Nanobody design against a Myxococcales zinc/iron-chelating domain-containing protein

The site on this Myxococcales zinc/iron-chelating domain-containing protein posed a problem of mixed chemistry. Aromatic and aliphatic side chains lay among charged ones, so a binder had to cover nonpolar surface while leaving polar groups with partners or access to water.

Target sequence: MTIDTRGVPECTRCGACCFSDAPDYLAVLGVDSERMGRDAERWTESHNGRLYMRLQDGHCGALQITGDGRYLCSIYEKRPDVCRWLERGSGHCRGELKTKSDRARAALVQLRSRETKPQG

Starting nanobody: QVQLQESGGGLVQAGGSLRLSCAASGRTSSISVFGWFRQAPGKEREFVAAIFWSDGDTKYVDSVKGRFTISRDNSKNTVYLEMNSLKPEDTAVYYCGAATPSSFFAIFSDKNNYWGQGTQVTVSS

Predicted structure:
């Protein structure tokens, strides 16, 4: 049986699981930091002796949101293993989608508002 | 309160096998994910394996994939780590962790709500 992805956007149109207010949300495990190389310096920070992806504006700092509605990981090929383990359409994916899709949509709306209106 | 007790550690030769147990007691109905972690001397505690209670999904760090199996016995509120083909680099104190309520990333962030006291595994060459 394959995982049912009905009602689950493609990940580049979703972004939900990258959203959190908890600074210790996305753990950087084992060899993740080594794989990331200099990207680890840019995108990770330590909390209580353990390494996590840095958050910006309520989402992972490496997440790029584009005006055309894409949610792209700027370090996709080097991303932490925990991000690789969350399968699209799984119960856990659907849980993140249910709790965070509003945040992802709000972030896109806010980005588009800044692009179409004068900013002081 | 939830209490976690690990057991099953010991000394074993390289290539050998051990089975660790993590018995959960107390208010266990709210636990949604269990994990095994390990800490070698002078190193940070690292994730090994997790099992998600609702669907039985399992995740493993690459270094143990194919050699270790996490499993559960719902009737006993017990989680197991079957370790085969053990290597000296598997030597560590092994900890059981549990998280409530579930977010997928909580177990991996070392943000478990409950921890056991650890059981030593030593793999000799």
């Amino acid at each position: 049986m394959t995982i049912d992805t009905r009602g689950v956007p493609e990940c580049t149109r979703c972004g939900a699981c990258c959203f959190s207010d908890a600074p210790d949300y996305l753990a950087v495990l084992g060899v993740d930091s080594e794989r990331m190389g200099r990207d680890a310096e840019r995108w990770t920070e330590s909390h209580n002796g353990r390494l996590y992806m840095r958050l910006q504006d309520g989402h992972c700092g490496a997440l790029q949101i584009t005006g055309d509605g894409r949610y792209l990981c700027s370090i996709y090929e080097k991303r932490p293993d925990v991000c690789r383990w969350l399968e699209r359409g799984s119960g856990h994916c659907r849980g993140e989608l249910k709790t965070k899709s509003d945040r992802a949509r709000a972030a896109l709306v806010q980005l588009r508002s800044r692009e179409t209106k004068p900013q002081g | 309160q939830v209490q976690l007790q690990e057991s099953g550690g010991g000394l074993v030769q390289a290539g050998g096998s051990l089975r660790l147990s993590c018995a959960a007691s107390g208010r266990t109905s709210s636990i949604s994910v269990f994990g095994w972690f390990r800490q070698a001397p002078g190193k940070e505690r690292e994730f090994v394996a997790a099992i998600f209670w609702s669907d039985g999904d399992t995740k493993y760090v690459d270094s143990v994939k194919g050699r270790f199996t996490i499993s559960r016995d719902n009737s006993k509120n017990t989680v197991y780590l079957e370790m085969n083909s053990l290597k000296p680099e598997d030597t560590a104190v092994y900890y059981c962790g549990a998280a409530t309520p579930s977010s997928f990333f909580a177990i991996f962030s070392d943000k478990n709500n409950y921890w056991g006291q650890g059981t030593q595994v030593t793999v000799s060459s």

All structures and outcomes here were computed from models of the interface, not measured. Residues are numbered sequentially along each chain, without an antibody numbering scheme.

At the start, the binder's CDR3 loop laid Phe104, Phe105 and Phe108 against a patch that included target Val82, Trp85 and Leu86, while binder residues 109 to 111 met target Tyr52, Arg50 and Asp24. Each step changed the template, meaning the best binder so far.

1. Phe108Tyr was disfavored by the calculation. The phenylalanine had rested on target Val82 and Trp85, and the variant could not be placed reliably. The added hydroxyl may have been costly to bury against these largely nonpolar side chains.

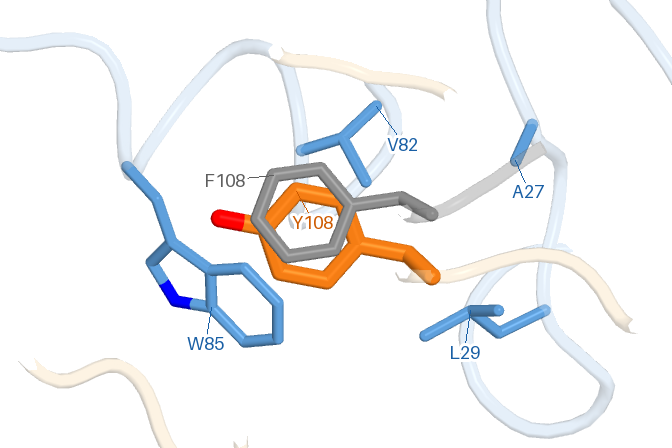
Phe108Tyr near target Ala27, Leu29, Val82 and Trp85, with the old side chain in gray, the new one in orange and target residues in blue. Dashes in these pictures mark polar contacts in a single prediction; only those that persist from model to model count as bonds in the text.

2. Phe52Glu, Phe104Pro and Phe108Tyr together were predicted to destabilize the complex greatly. Binder Phe52, in CDR2, had touched target His92, and binder Phe104 had covered target Trp85, Leu86 and His92. No dependable pose emerged. Trading those rings for a charge and a proline probably compounded the penalty at position 108.

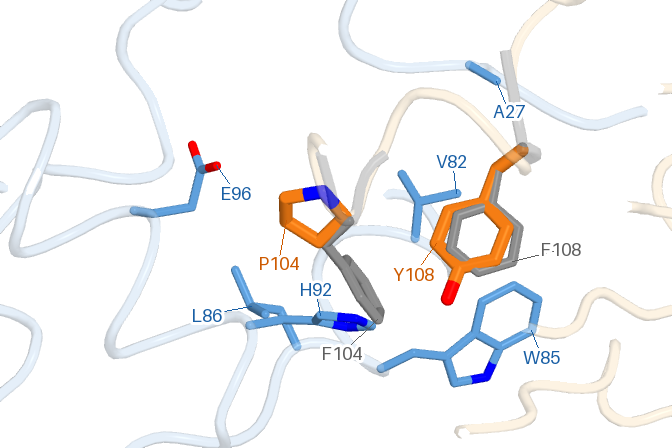
Phe108Tyr and Phe104Pro beside target Val82, Trp85, Leu86 and His92.

3. Phe105Glu was strongly disfavored. The ring had sat among target Tyr25, Leu26, Val82 and Leu86, where a carboxylate would presumably lose its water with no countercharge to compensate. The variant's placement was uncertain, and the starting design remained the template.

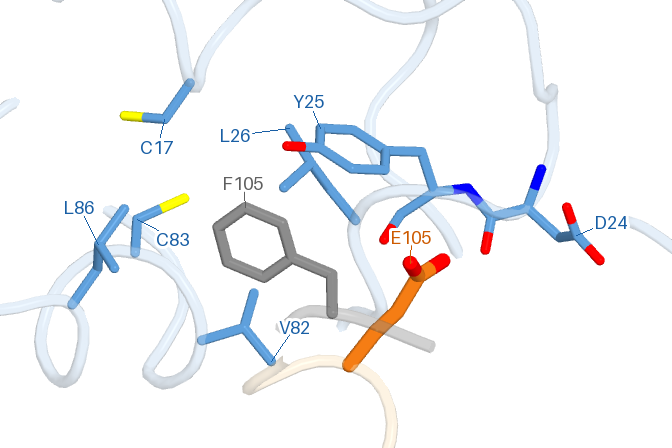
Phe105Glu among target Tyr25, Leu26, Val82 and Leu86.

4. Phe108Val, Ser109Tyr and Lys111Ser were predicted to stabilize the complex and became the template. In a shifted pose, the valine kept target Val82 and Trp85 and also reached Leu29. The tyrosine gave up a backbone hydrogen bond to target Tyr52, but lay against target Ala27, Leu29, Arg50 and Tyr52 and hydrogen-bonded to the backbone of Val28 and Leu51. Position 111 lost its salt bridge to target Asp24. Elsewhere, binder Ser103 gained packing and a hydrogen bond with target Tyr25, and binder Phe105 reached target Cys17. This step could not apportion credit among the changes.

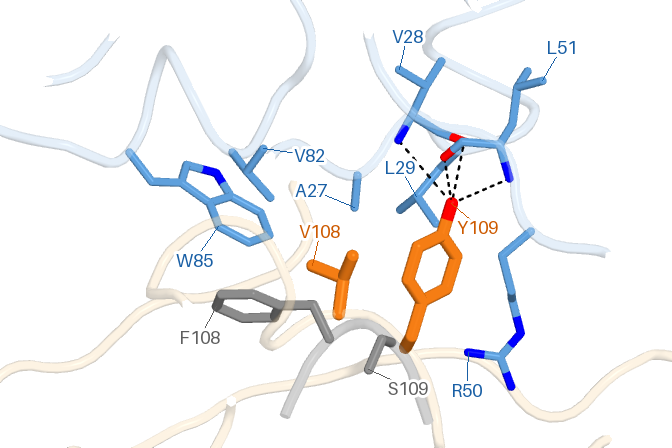
Ser109Tyr and Phe108Val near target Leu29, Arg50, Val82 and Trp85, with the old binder laid onto the new pose.

5. The calculation strongly disfavored Phe52Arg, Phe104Leu and Tyr109His. The replaced rings had met target His92, the Trp85 and Leu86 surface, and the region around Arg50. With no trustworthy model of the variant, lost aromatic packing was a plausible cause but could not be traced to one position.

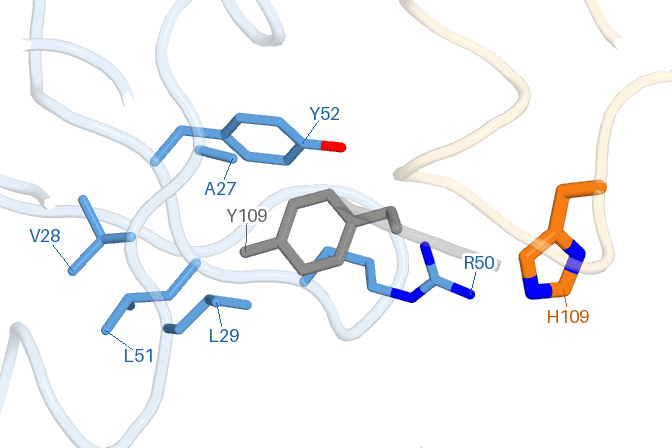
Tyr109His near target Leu29, Arg50 and Tyr52, with the variant laid onto the earlier design's pose.

6. Asp57Asn, Phe104Trp and Phe105Trp brought a large predicted destabilization. Binder Asp57 had only grazed target His92, whereas both phenylalanines were well packed, with Phe105 surrounded by target Cys17, Tyr25, Leu26, Val82, Cys83 and Leu86. The bulkier indoles may not have fitted, although no reliable structure was available to show a clash.

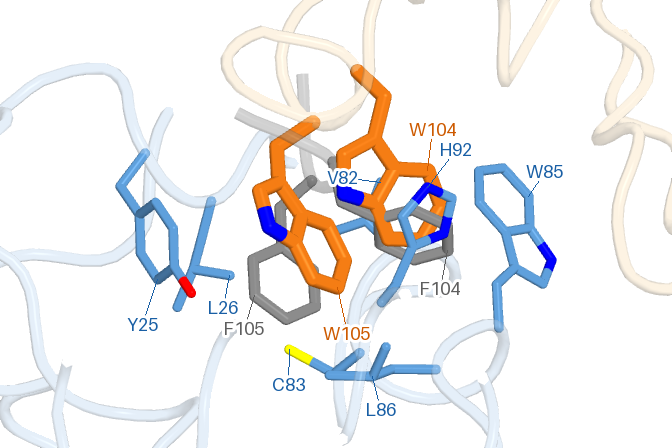
Phe105Trp and Phe104Trp with target Tyr25, Leu26, Val82, Trp85, Leu86 and His92.

7. Phe105Ile alone was heavily disfavored. The phenylalanine had occupied the pocket between target Leu26 and Val82 while its backbone hydrogen-bonded to that of target Ala27. The variant found no convincing pose. Hydrophobicity was apparently insufficient, perhaps because a short, branched side chain could not fill the space of a flat ring.

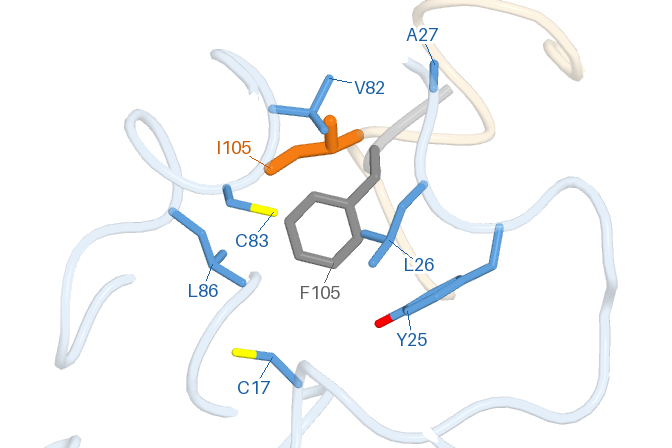
Phe105Ile among target Cys17, Tyr25, Leu26, Ala27, Val82, Cys83 and Leu86.

8. Phe105Gly, Tyr109Glu and Ser111Tyr were predicted to destabilize the complex severely. Glycine removed the pocket-filling side chain, and glutamate replaced the ring beside target Leu29 and Tyr52, while the old serine had scarcely met target Arg50. The new contacts could not be established, but the emptied pocket was a likely contributor.

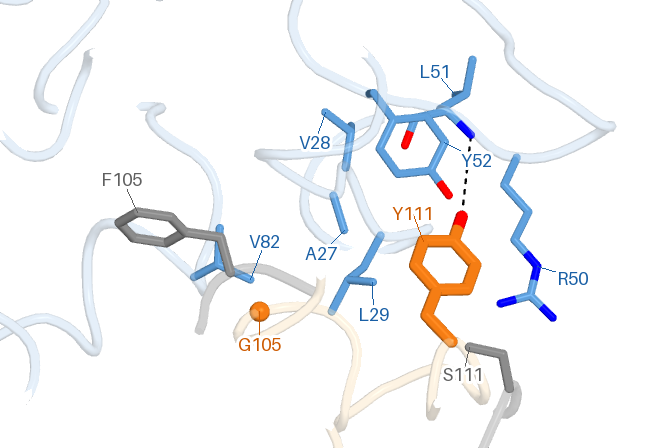
Phe105Gly and Ser111Tyr with target Ala27, Leu29, Arg50, Tyr52 and Val82.

9. Phe104Leu, Phe105Met and Ala106Ser were strongly disfavored as a set. The leucine still touched target Trp85, Leu86 and His92, and the methionine retained the pocket contacts except target Cys17. Position 106 stayed peripheral, while binder Ser103 lost its hold on target Tyr25. These modest losses did not fully explain so large a penalty; flexible aliphatic chains may have packed less snugly against the same neighbors.

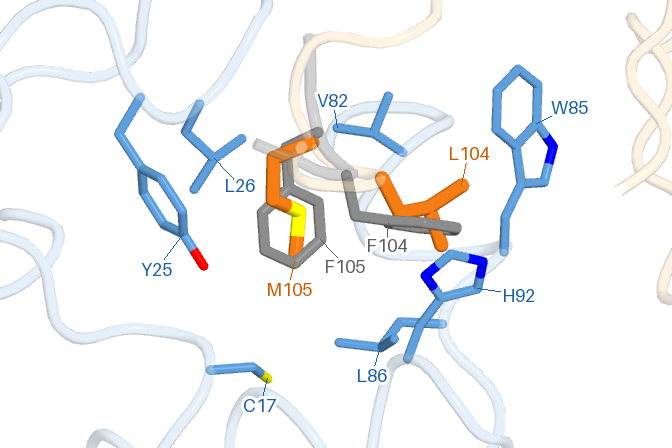
Phe105Met and Phe104Leu with target Cys17, Tyr25, Trp85, Leu86 and His92.

10. Val108Ala was predicted to destabilize the complex. Alanine kept target Leu29 and Trp85 but no longer reached Val82, suggesting that valine's methyl groups had filled useful nonpolar space.

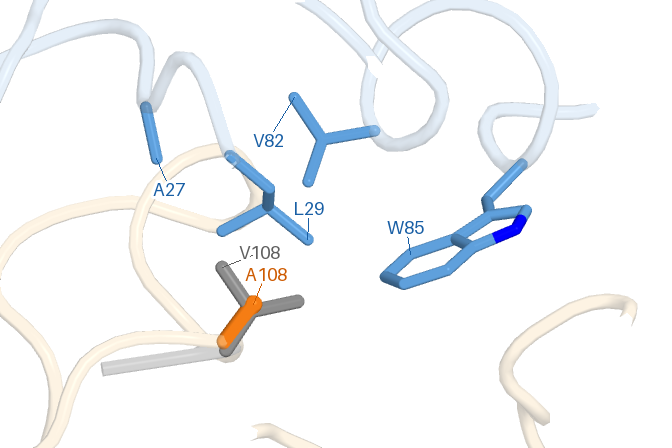
Val108Ala beside target Ala27, Leu29, Val82 and Trp85.

11. Phe52His, Phe104Leu and Val108Phe were disfavored by a wide margin. Between them, the old side chains had covered target Leu29, Val82, Trp85, Leu86 and His92. The variant's binding mode was unresolved, so the effects could not be separated. The template was still that of step 4.

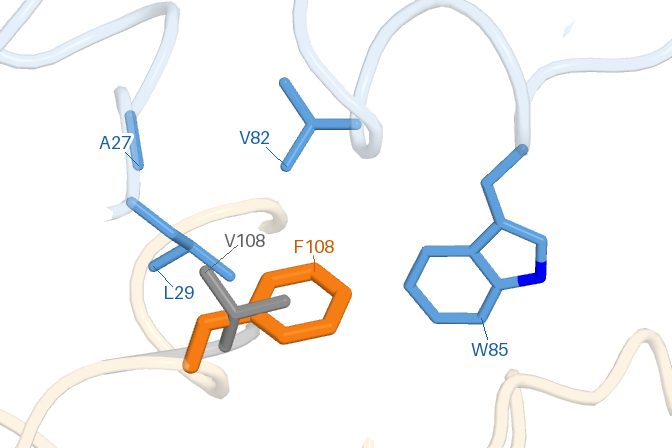
Val108Phe beside target Ala27, Leu29, Val82 and Trp85.

12. Tyr109Ser, a return to the starting residue, was favored by the calculation and carried forward. The tyrosine's broad packing and its bonds to the backbone of target Val28 and Leu51 gave way to a hydrogen bond with target Tyr52. The contacts alone did not explain the gain, though the large ring may have carried a cost in strain or desolvation. The benefit in step 4 therefore probably came from its other changes.

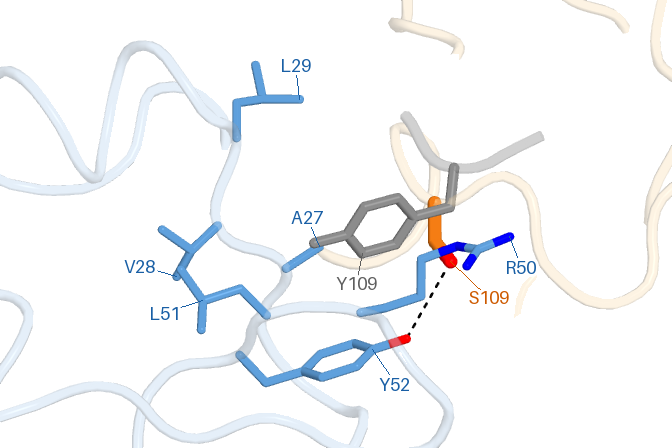
Tyr109Ser near target Val28, Leu29, Arg50, Leu51 and Tyr52.

13. For Asp57Pro, Phe104Tyr and Phe105Tyr, the prediction was a much less stable complex. The phenylalanines had faced largely nonpolar surface around target Leu86, where new hydroxyls might have lacked partners. Proline could also have distorted CDR2, although the aspartate had made little contact. No credible pose distinguished these explanations.

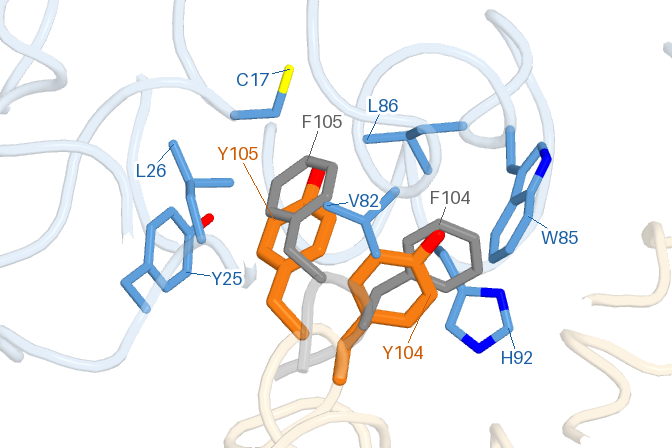
Phe105Tyr and Phe104Tyr with target Tyr25, Leu26, Val82, Trp85, Leu86 and His92.

14. Val108Phe on its own was disfavored. The ring kept target Val82 and Trp85 but lost Leu29, which binder Phe47 picked up. Binder Ser103 left target Tyr25, and binder Phe105 lost its backbone bond to target Ala27. New hydrogen bonds, from binder Arg45 to target Arg50 and binder Ser103 to target Glu96, evidently did not compensate. This isolated a benefit of valine, which may have let CDR3 settle against the target's backbone.

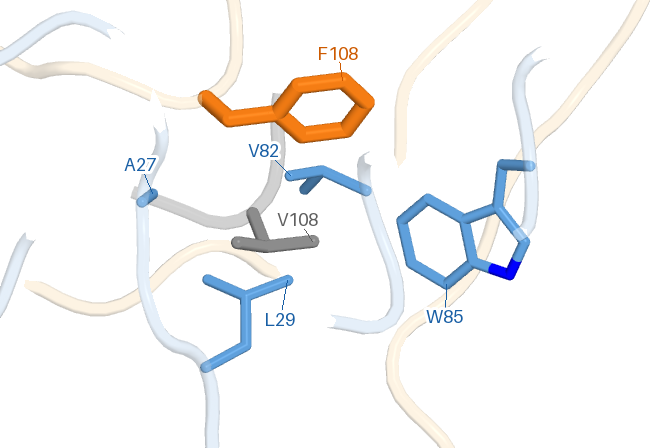
Val108Phe with target Ala27, Leu29, Val82 and Trp85.

15. Phe104Leu alone was predicted to destabilize the complex sharply. The ring had spanned target Trp85, Leu86 and His92, and without it the binder could not be positioned with confidence. A flat aromatic face probably suited those neighbors better, and its loss may have contributed in steps 5, 9 and 11, even though leucine reached the same residues in step 9.

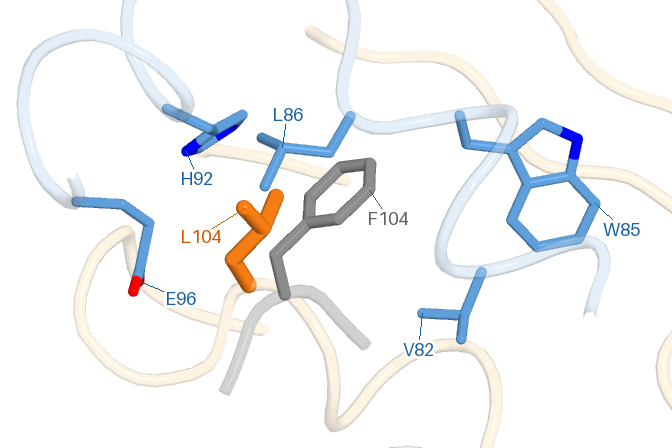
Phe104Leu near target Val82, Trp85, Leu86, His92 and Glu96.

The best design was the template from step 12, which differed from the start by Phe108Val and Lys111Ser. The calculation favored it greatly over the starting nanobody, with moderate confidence in the predicted interface.

Final sequence: QVQLQESGGGLVQAGGSLRLSCAASGRTSSISVFGWFRQAPGKEREFVAAIFWSDGDTKYVDSVKGRFTISRDNSKNTVYLEMNSLKPEDTAVYYCGAATPSSFFAIVSDSNNYWGQGTQVTVSS

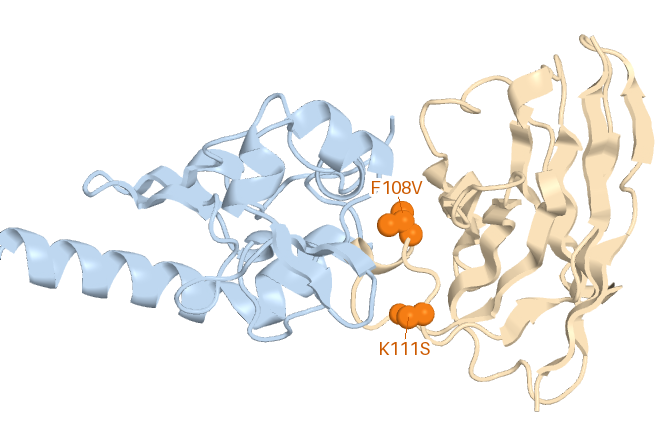
The final complex, with the target in pale blue, the binder in pale orange and side chains that differ from the start as orange spheres.

Overall, the predictions favored a hydrophobic CDR3 core of specific shape: binder Phe104 against target Trp85, Leu86 and His92, and binder Phe105 in the pocket lined by target Tyr25, Leu26 and Val82. At binder position 108 they preferred valine, which spanned target Leu29, Val82 and Trp85, to either alanine or phenylalanine. Around this core they favored serine over tyrosine at 109, next to target Tyr52, and the best model linked binder Ser103 to the backbone of target Tyr25 and binder Asp110 to target Arg50. The salt bridge from binder Lys111 appeared dispensable, though neither that residue nor binder Phe52 was changed alone. The predictions argued most strongly against replacing Phe104 or Phe105, since every variant that did so, whether with a charged, aliphatic or larger aromatic side chain, fared far worse.